Designing an antibody Fv against Cmr5

The target is the bacterial CRISPR type III-B/RAMP module-associated protein Cmr5.

Target sequence: MSILGRQRTTRDKAELHRVVMPFLLAMYQEFKDFSKKKPDAALAKNKMGVANRLLEKCRAVLESEASLQFLDLLDEDDVPQNSDVILMLSQYVAAMEQFKETYYGWDGDEDTWFVSD

Starting Fv, numbered sequentially along each chain: VH: QVQLQQSGPRLVRPSQTLSLTCAISGDSAPGTIVIYSWIRQSPSRGLEWLGRTYGNNIWINDYAVSVKSRITVNPDTSRNQFTLQLNSVTPEDTALYYCAREEKTLENPFGLGFQYWGQGTLVTVSS VL: QSALTQPASVSGSPGQSITISCTGTSSKVRNLNRVNWYQQHPDKAPKVLLYEVSKRPSGVSSRFSGSKSGNTASLTISGLQAEDQADYHCSSIDSSQRNVFGGGTKLTVL

Structure prediction before any mutation:
Amino acid sequence: MSILGRQRTTRDKAELHRVVMPFLLAMYQEFKDFSKKKPDAALAKNKMGVANRLLEKCRAVLESEASLQFLDLLDEDDVPQNSDVILMLSQYVAAMEQFKETYYGWDGDEDTWFVSD
Amino acid sequence: QVQLQQSGPRLVRPSQTLSLTCAISGDSAPGTIVIYSWIRQSPSRGLEWLGRTYGNNIWINDYAVSVKSRITVNPDTSRNQFTLQLNSVTPEDTALYYCAREEKTLENPFGLGFQYWGQGTLVTVSS
Amino acid sequence: QSALTQPASVSGSPGQSITISCTGTSSKVRNLNRVNWYQQHPDKAPKVLLYEVSKRPSGVSSRFSGSKSGNTASLTISGLQAEDQADYHCSSIDSSQRNVFGGGTKLTVL
């Protein structure tokens, strides 16, 4: 795709993406490791709050993306199994990876974020 | 309580590899992403960010365009340190080298910049 | 050459206010909402004065303030004191999220 037709995001969303992605990947790995030990365990309510705060940051990055309509927060009134949380986190990881694929690339000189400010 | 202590040679010959080590003491709070950078300073170029590393199981490295073909930043979590390797040095690499640390959290995802610095190592590249 | 331009030097007398500018000169460094300022005394490492244009870390005097207009961020030091004599550096990130420093400004207190 030529630079003239490239879709653009904001610089703040690109920076937020960089900051949040390591937290998201770390949480995803933590839940995969925990699920190996206790696959049927319910997620503690205080862990849901921490996870949702992270997911809110992901949603802020993705607020203009079509994938957002398929990305949920954890419902405090409906305690999920660890396997459900892992699936949901994998969907956020995929959406965040697609965000970078959409807005980051070669500009003719270097790899960069395509931003409009 | 976080402190960064640098070590490494002060004289390196042209075409050789400059290697510096930054040892870290002090703990980070849980939920903190810690980012380690190398920054150098010379009269002609001022402060110049060279690259960074951060992560835990998978380390992410980003390097300045000017040095990316020659630089490696390596974490060594078992020794609580990280290193700079800059290959094929020339006299233009003569500078005061600093290691530095940034901290980011979900509450402050952009951080406060480089809050912690090593003491600096003046490296001269000459024959 | 850095994409952030600072004056090479500024001076002022005790009690006065001075301002140091930091201007983005490249399309890759236009979001100045992430400008940090550092103070560096001779033979010392830099110290964070301001982050995100105008925010002060704990322990930094309210005499240091920051602002921006267009592509220029400014550091203002009010009530200038002898110990403010130092080098001052601005920094930001570019569109590839690399750190960029300005060339630095030497402040002389007369």
């Amino acid at each position: 795709m030529s630079i003239l037709g490239r879709q653009r995001t904001t610089r703040d969303k690109a920076e937020l993406h960089r900051v949040v992605m390591p937290f998201l990947l770390a949480m995803y790995q933590e839940f995969k490791d925990f699920s190996k030990k206790k696959p049927d365990a319910a997620l503690a309510k205080n862990k849901m709050g921490v996870a949702n705060r992270l997911l809110e940051k992901c949603r802020a990055v993705l607020e203009s993306e079509a994938s957002l309509q398929f990305l949920d927060l954890l419902d405090e009134d409906d305690v999920p199994q660890n396997s459900d949380v892992i699936l949901m986190l994998s969907q956020y990881v995929a959406a965040m990876e697609q965000f970078k694929e959409t807005y980051y690339g070669w500009d003719g000189d270097e790899d960069t974020w395509f931003v409009s400010d | 309580q976080v402190q960064l202590q640098q070590s490494g040679p002060r004289l390196v010959r042209p075409s050789q590899t400059l290697s510096l080590t930054c040892a870290i003491s002090g703990d980070s709070a849980p939920g903190t992403i810690v980012i380690y950078s190398w920054i150098r300073q010379s009269p002609s170029r001022g402060l110049e960010w060279l690259g960074r590393t951060y992560g835990n199981n998978i380390w992410i490295n980003d390097y300045a365009v000017s040095v990316k073909s020659r630089i490696t930043v390596n974490p060594d979590t078992s020794r609580n340190q990280f290193t700079l390797q800059l290959n094929s040095v020339t006299p233009e690499d003569t500078a005061l080298y600093y290691c530095a640390r940034e901290e980011k959290t979900l509450e402050n995802p952009f951080g406060l910049g480089f809050q912690y610095w090593g003491q600096g190592t003046l490296v001269t590249v000459s024959s | 050459q850095s994409a952030l331009t600072q004056p090479a030097s500024v001076s002022g007398s005790p009690g006065q206010s001075i301002t140091i500018s930091c201007t983005g000169t490249s399309s890759k460094v236009r979001n100045l909402n992430r400008v940090n300022w550092y103070q560096q005394h001779p033979d010392k490492a830099p110290k964070v004065l301001l982050y995100e244009v105008s925010k002060r870390p704990s322990g930094v005097s309210s005499r240091f303030s920051g602002s921006k207009s267009g592509n220029t961020a400014s550091l203002t030091i009010s009530g200038l004191q002898a110990e403010d004599q130092a080098d001052y550096h601005c920094s930001s990130i570019d569109s590839s999220q690399r750190n960029v420093f300005g060339g630095g400004t030497k402040l002389t207190v007369l």

All structures and binding effects described here come from a computer model and are not measurements.

The first variant combines VH F110V with VL R34N. In the starting design, VH Phe110 rests against the target's Glu15 and Leu16, and VL Arg34 forms a salt bridge with target Asp12. Predicted affinity is lower, so the starting design remains the parent sequence. The model cannot place this variant reliably. Losing the ring or the charge could be responsible, but the two effects cannot be separated.

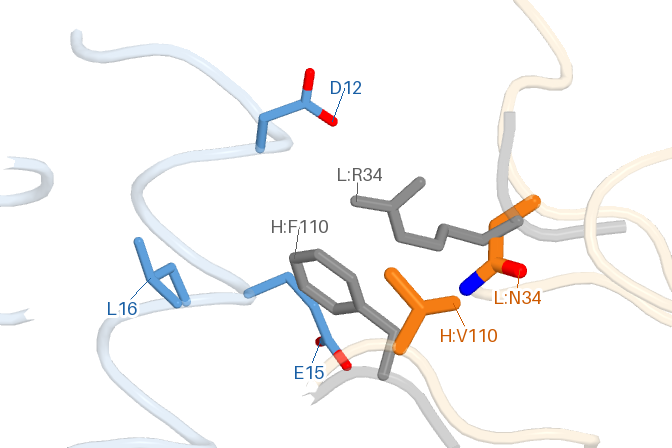
VH F110V and VL R34N near target Asp12, Glu15 and Leu16, with old side chains in gray, new ones in orange and target residues in blue. The close-ups each come from a single predicted structure, whose polar contacts are dashed; a bond that most other predictions lack is treated as absent in the text.

Next comes VH Y36D/P109L. Tyr36 has no stable contact with the target, while Pro109 in CDR-H3 lies against target Leu16 and Val19. The modelled interface improves, and both mutations enter the parent sequence. VH Leu109 reaches target Val20, Phe23 and Lys57, and VL Gln97 gains a hydrogen bond to target Arg18. Since VH Asp36 makes no stable contact, leucine's fit to this largely hydrophobic helical surface is the likelier explanation.

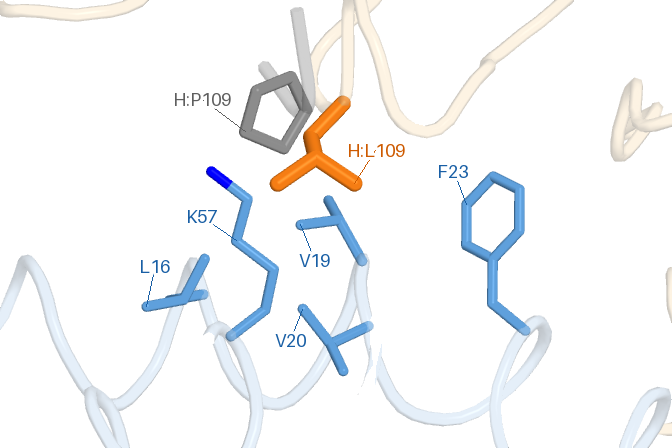
VH P109L with target Leu16, Val19, Val20, Phe23 and Lys57.

VL S95Y/R98E alters CDR-L3, where Ser95 hydrogen-bonds to target Thr112 and the Trp113 backbone, and Arg98 pairs with target Glu110. The combination is predicted to diminish binding and is dropped. VL Tyr95 keeps the backbone bonds and adds contacts with target Arg11, Val115 and Asp117. However, VL Glu98 now sits near target Glu110, and VL Lys28 loses its salt bridge to target Asp109. Repulsion from this acidic stretch probably outweighs anything the tyrosine offers.

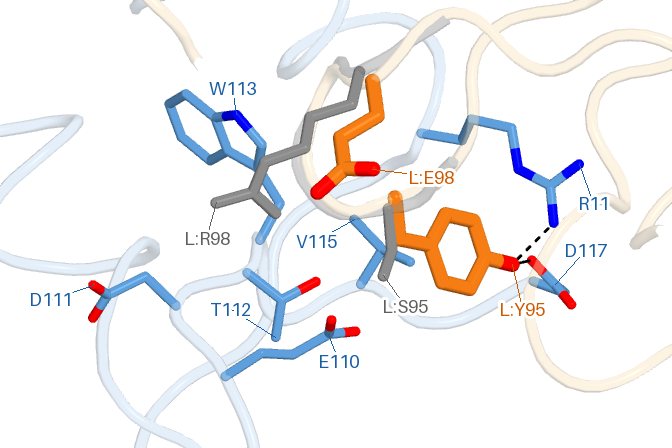
VL S95Y/R98E with target residues including Arg11, Glu110, Thr112 and Trp113.

VH K104Q is paired with VL N99W. VH Lys104 touches target Val19 and Phe23 and holds its positive charge near target Arg18, while VL Asn99 has no steady partner on the target. Predicted affinity is much higher, and this becomes the parent sequence. VH Gln104 retains the packing and hydrogen-bonds to the backbone of target Val19. Among other gains and losses, VH Ile60 meets target Leu25, VH Lys68 pairs with target Asp111, and VL Arg98 loses its salt bridge. Relief of charge repulsion is a plausible cause, although VL Trp99, which makes no stable contact, may help indirectly.

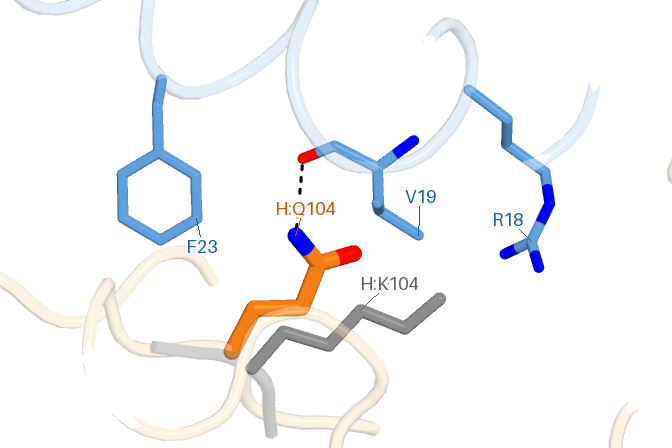
VH K104Q with target Arg18, Val19 and Phe23.

VH Q104G with VL S95L replaces that glutamine, which contacts target Val19 and Phe23, and the serine bonded to target Thr112 and Trp113. The modelled interaction gets much weaker, and the parent sequence stands. VH Gly104 loses hold of the target, VL Leu95 trades the hydrogen bonds for contact with target Val115, and the Fv shifts position. Giving up two attachment points at once is probably too costly.

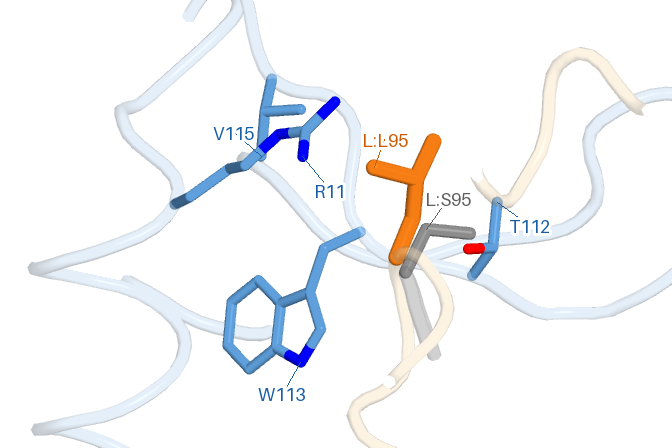
VL S95L with target Arg11, Thr112, Trp113 and Val115.

VL I93G removes a CDR-L3 side chain that leans on target Arg18. Predicted affinity is essentially unchanged, and the mutation is not kept. The glycine only grazes target Arg11, while VH Arg52 now packs against target Arg18, which may compensate.

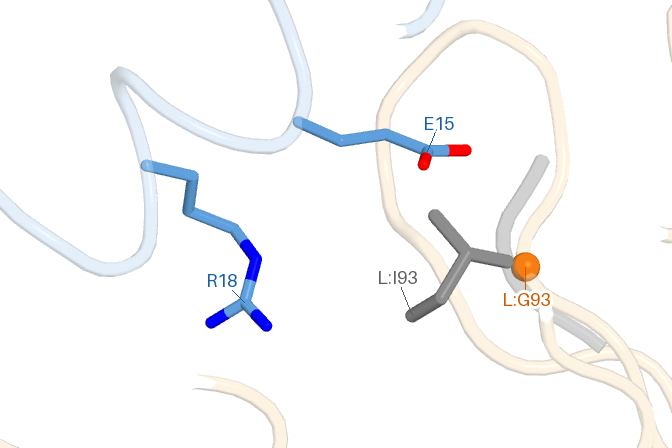
VL I93G with target Glu15 and Arg18.

VL S27D puts a negative charge in CDR-L1, at a serine with no lasting target contact. By the model, the variant is about as likely to bind as the parent sequence, which is retained. The aspartate also finds no partner, probably because it lies too far from the target.

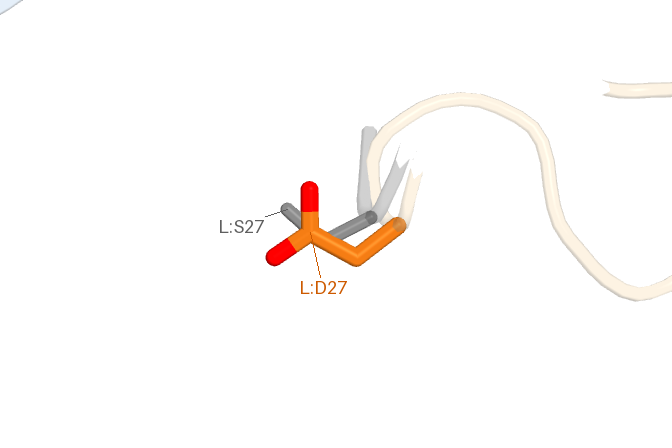
VL S27D, with no target residue near enough to draw.

VH L109P restores the original proline where leucine contacts target Val19, Phe23 and Lys57. The modelled interface deteriorates, so leucine stays. Proline only brushes target Val19 and Lys57, and VH Gln104 loses its hydrogen bond to the target backbone. This single mutation isolates the value of leucine, which probably covers hydrophobic surface that the compact proline ring cannot reach.

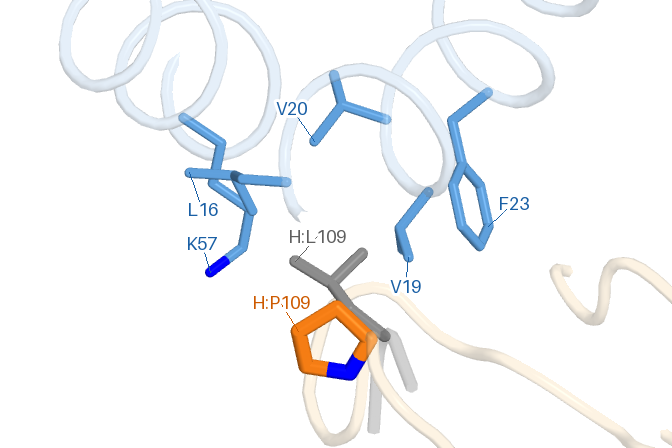
VH L109P with target Leu16, Val19, Val20, Phe23 and Lys57.

VH T105E/F110Y changes a threonine that skims target Phe23 and a phenylalanine that rests on target Glu15 and Val19. The modelled interaction holds level, and neither mutation is adopted. Both new residues make the same contacts as the old ones. Tyrosine preserves the aromatic ring, which may be what matters at VH position 110.

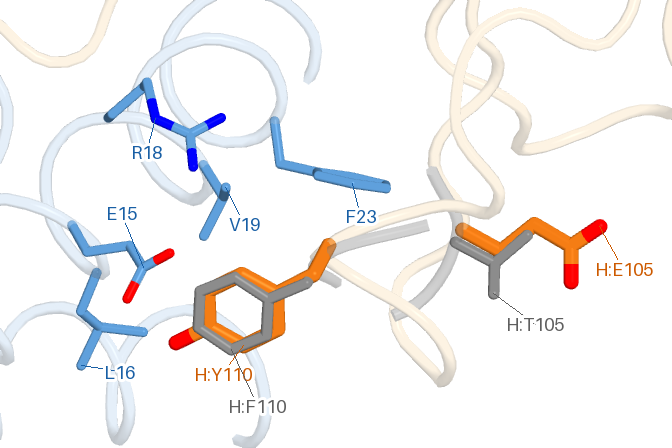
VH T105E/F110Y with target Glu15, Leu16, Arg18, Val19 and Phe23.

VH F110S with VL I93Q puts polar residues in place of that ring on target Glu15 and Val19 and the isoleucine on target Arg18. By the model, this variant is less likely to bind, and it is set aside. VH Ser110 makes no stable contact, VL Gln93 hydrogen-bonds to target Arg11, and the Fv settles differently. Because VL position 93 tolerates glycine, loss of the ring is the stronger suspect, though the glutamine may contribute.

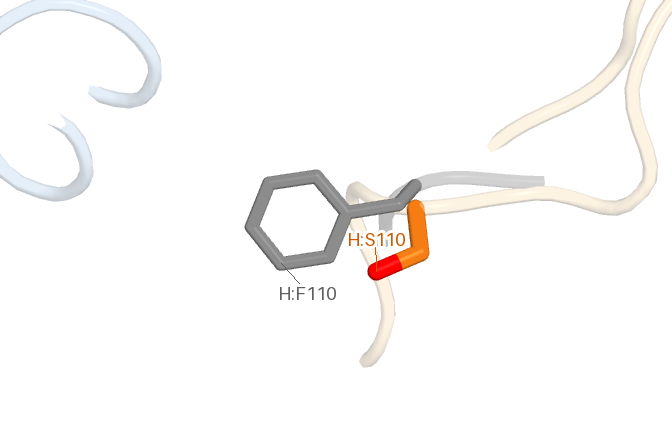
VH F110S, with the old binder overlaid on the new pose and no target residue near enough to draw.

Another variant joins VH Q104E to VL Q97G. VH Gln104 contacts target Val19 and Phe23, while VL Gln97 sits among target Ala14, Glu15, Arg18 and Trp113, hydrogen-bonding to the arginine. Predicted affinity stays about the same, and the parent sequence is kept. VH Glu104 still touches target Phe23 and forms a salt bridge with target Arg18, whereas VL Gly97 loses its contacts. A gain may be cancelling a loss.

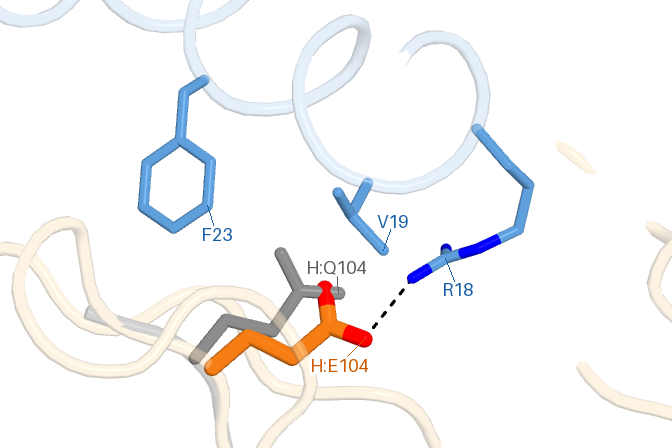
VH Q104E with target Arg18, Val19 and Phe23.

VH R52D reverses a positive CDR-H2 charge lying close to target Arg18. The mutation is predicted to leave binding much as it is and is not carried forward. VH Asp52 forms a salt bridge with that arginine, but VH Gln104 lets go of target Val19. The losses elsewhere may offset the new charge pair.

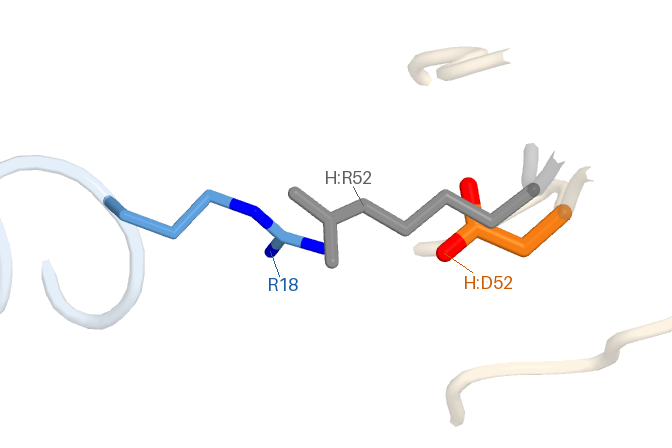
VH R52D with target Arg18.

VL N31D/N33G changes two CDR-L1 asparagines. Asn31 has no steady contact, while Asn33 touches target Arg11 and Glu15 and hydrogen-bonds to the latter. The modelled interface is comparable, so the parent sequence stands. VL Asp31 gains a backbone hydrogen bond with target Arg11, perhaps making up for VL Gly33, which only just reaches that residue.

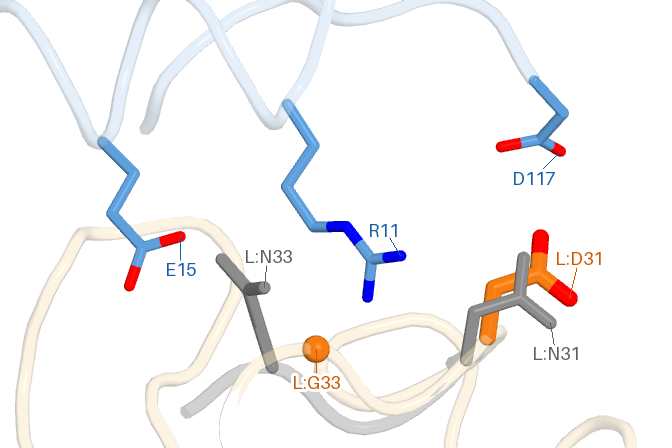
VL N31D/N33G with target Arg11, Glu15 and Asp117.

VH T105G/L109I replaces the threonine at the edge of target Phe23 and the leucine on target Val19, Phe23 and Lys57. Predicted affinity is far lower, and the variant is discarded. The model gives no dependable arrangement, so contacts cannot explain the result. Glycine may loosen CDR-H3, or isoleucine, which branches closer to the backbone, may fit poorly where leucine sits.

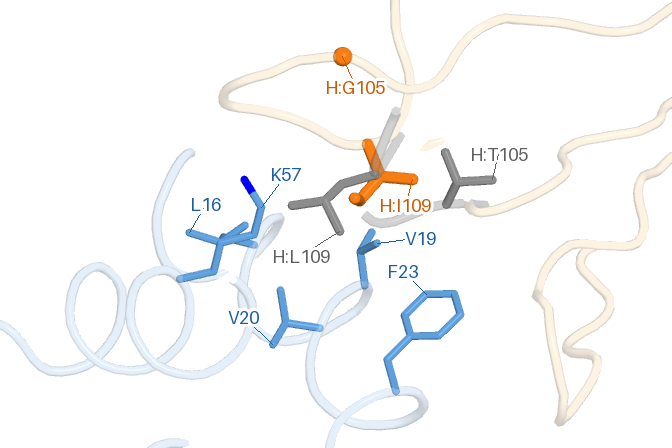
VH T105G/L109I with target Leu16, Val19, Val20, Phe23 and Lys57.

VL R30Y/S95F introduces two aromatic rings. Arg30 lightly touches target Arg11, and Ser95 bonds to target Thr112 and Trp113. The modelled interaction is about equally strong, and the parent sequence is retained. VL Tyr30 remains peripheral, while VL Phe95 exchanges the hydrogen bonds for packing against target Arg11 and Val115. Those bonds therefore seem replaceable, at least in this setting.

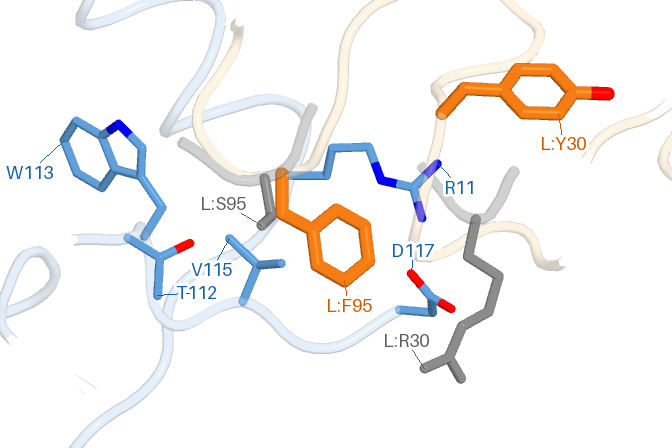
VL R30Y/S95F with target Arg11, Thr112, Trp113, Val115 and Asp117.

VH W59K replaces a CDR-H2 tryptophan that has no stable target contact. It is predicted to boost binding and joins the parent sequence. The lysine makes no steady contact either, but neighbouring VH Ile58 now lies against target Pro22 and Ala26, while a few other contacts lapse. The effect is probably indirect, perhaps through a change in how the loop sits.

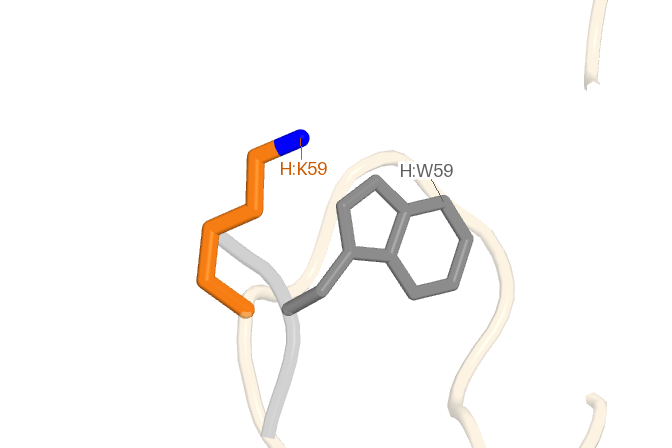
VH W59K, with no target residue near enough to draw.

The best design overall carries VH Y36D/W59K/K104Q/P109L and VL N99W. Its predicted affinity is much higher than that of the starting design, and its interface is modelled with confidence.

Final Fv: VH: QVQLQQSGPRLVRPSQTLSLTCAISGDSAPGTIVIDSWIRQSPSRGLEWLGRTYGNNIKINDYAVSVKSRITVNPDTSRNQFTLQLNSVTPEDTALYYCAREEQTLENLFGLGFQYWGQGTLVTVSS VL: QSALTQPASVSGSPGQSITISCTGTSSKVRNLNRVNWYQQHPDKAPKVLLYEVSKRPSGVSSRFSGSKSGNTASLTISGLQAEDQADYHCSSIDSSQRWVFGGGTKLTVL

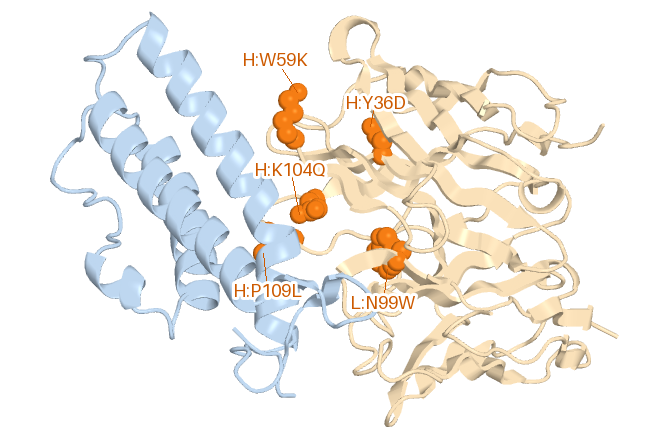
The whole final complex, with the target in pale blue, the binder in pale orange and side chains that differ from the start as orange spheres.

The predictions favor a binder whose CDR-H3 covers the helical patch around target Val19 and Phe23. Leucine at VH 109 has the most direct support. Paired mutations suggest an aromatic ring at VH 110, and glutamine or glutamate at VH 104, near target Arg18. In CDR-H2, lysine is preferred to tryptophan at VH 59, with the flanking isoleucines covering target Pro22, Leu25 and Ala26. VH Leu106 on target Phe23 and Leu54, and VH Glu107 paired with target Arg53, also belong to the interface, although no variant tests them.

On the other side of the site, VL Ser95 and Ser96 hydrogen-bond along the target strand from Asp111 to Trp113, and VL Gln97 lies between that strand and the helix. The target's acidic Glu110 and Asp111 are met by VL Lys28 and VH Lys68. The predictions argue against proline at VH 109 and, less certainly because the mutations come in pairs, against small residues at VH 110, lysine or glycine at VH 104, an acid at VL 98, and VH T105G/L109I. A new salt bridge to target Arg18 brings no net predicted gain in either variant that makes one, so each added contact should be weighed against those it displaces.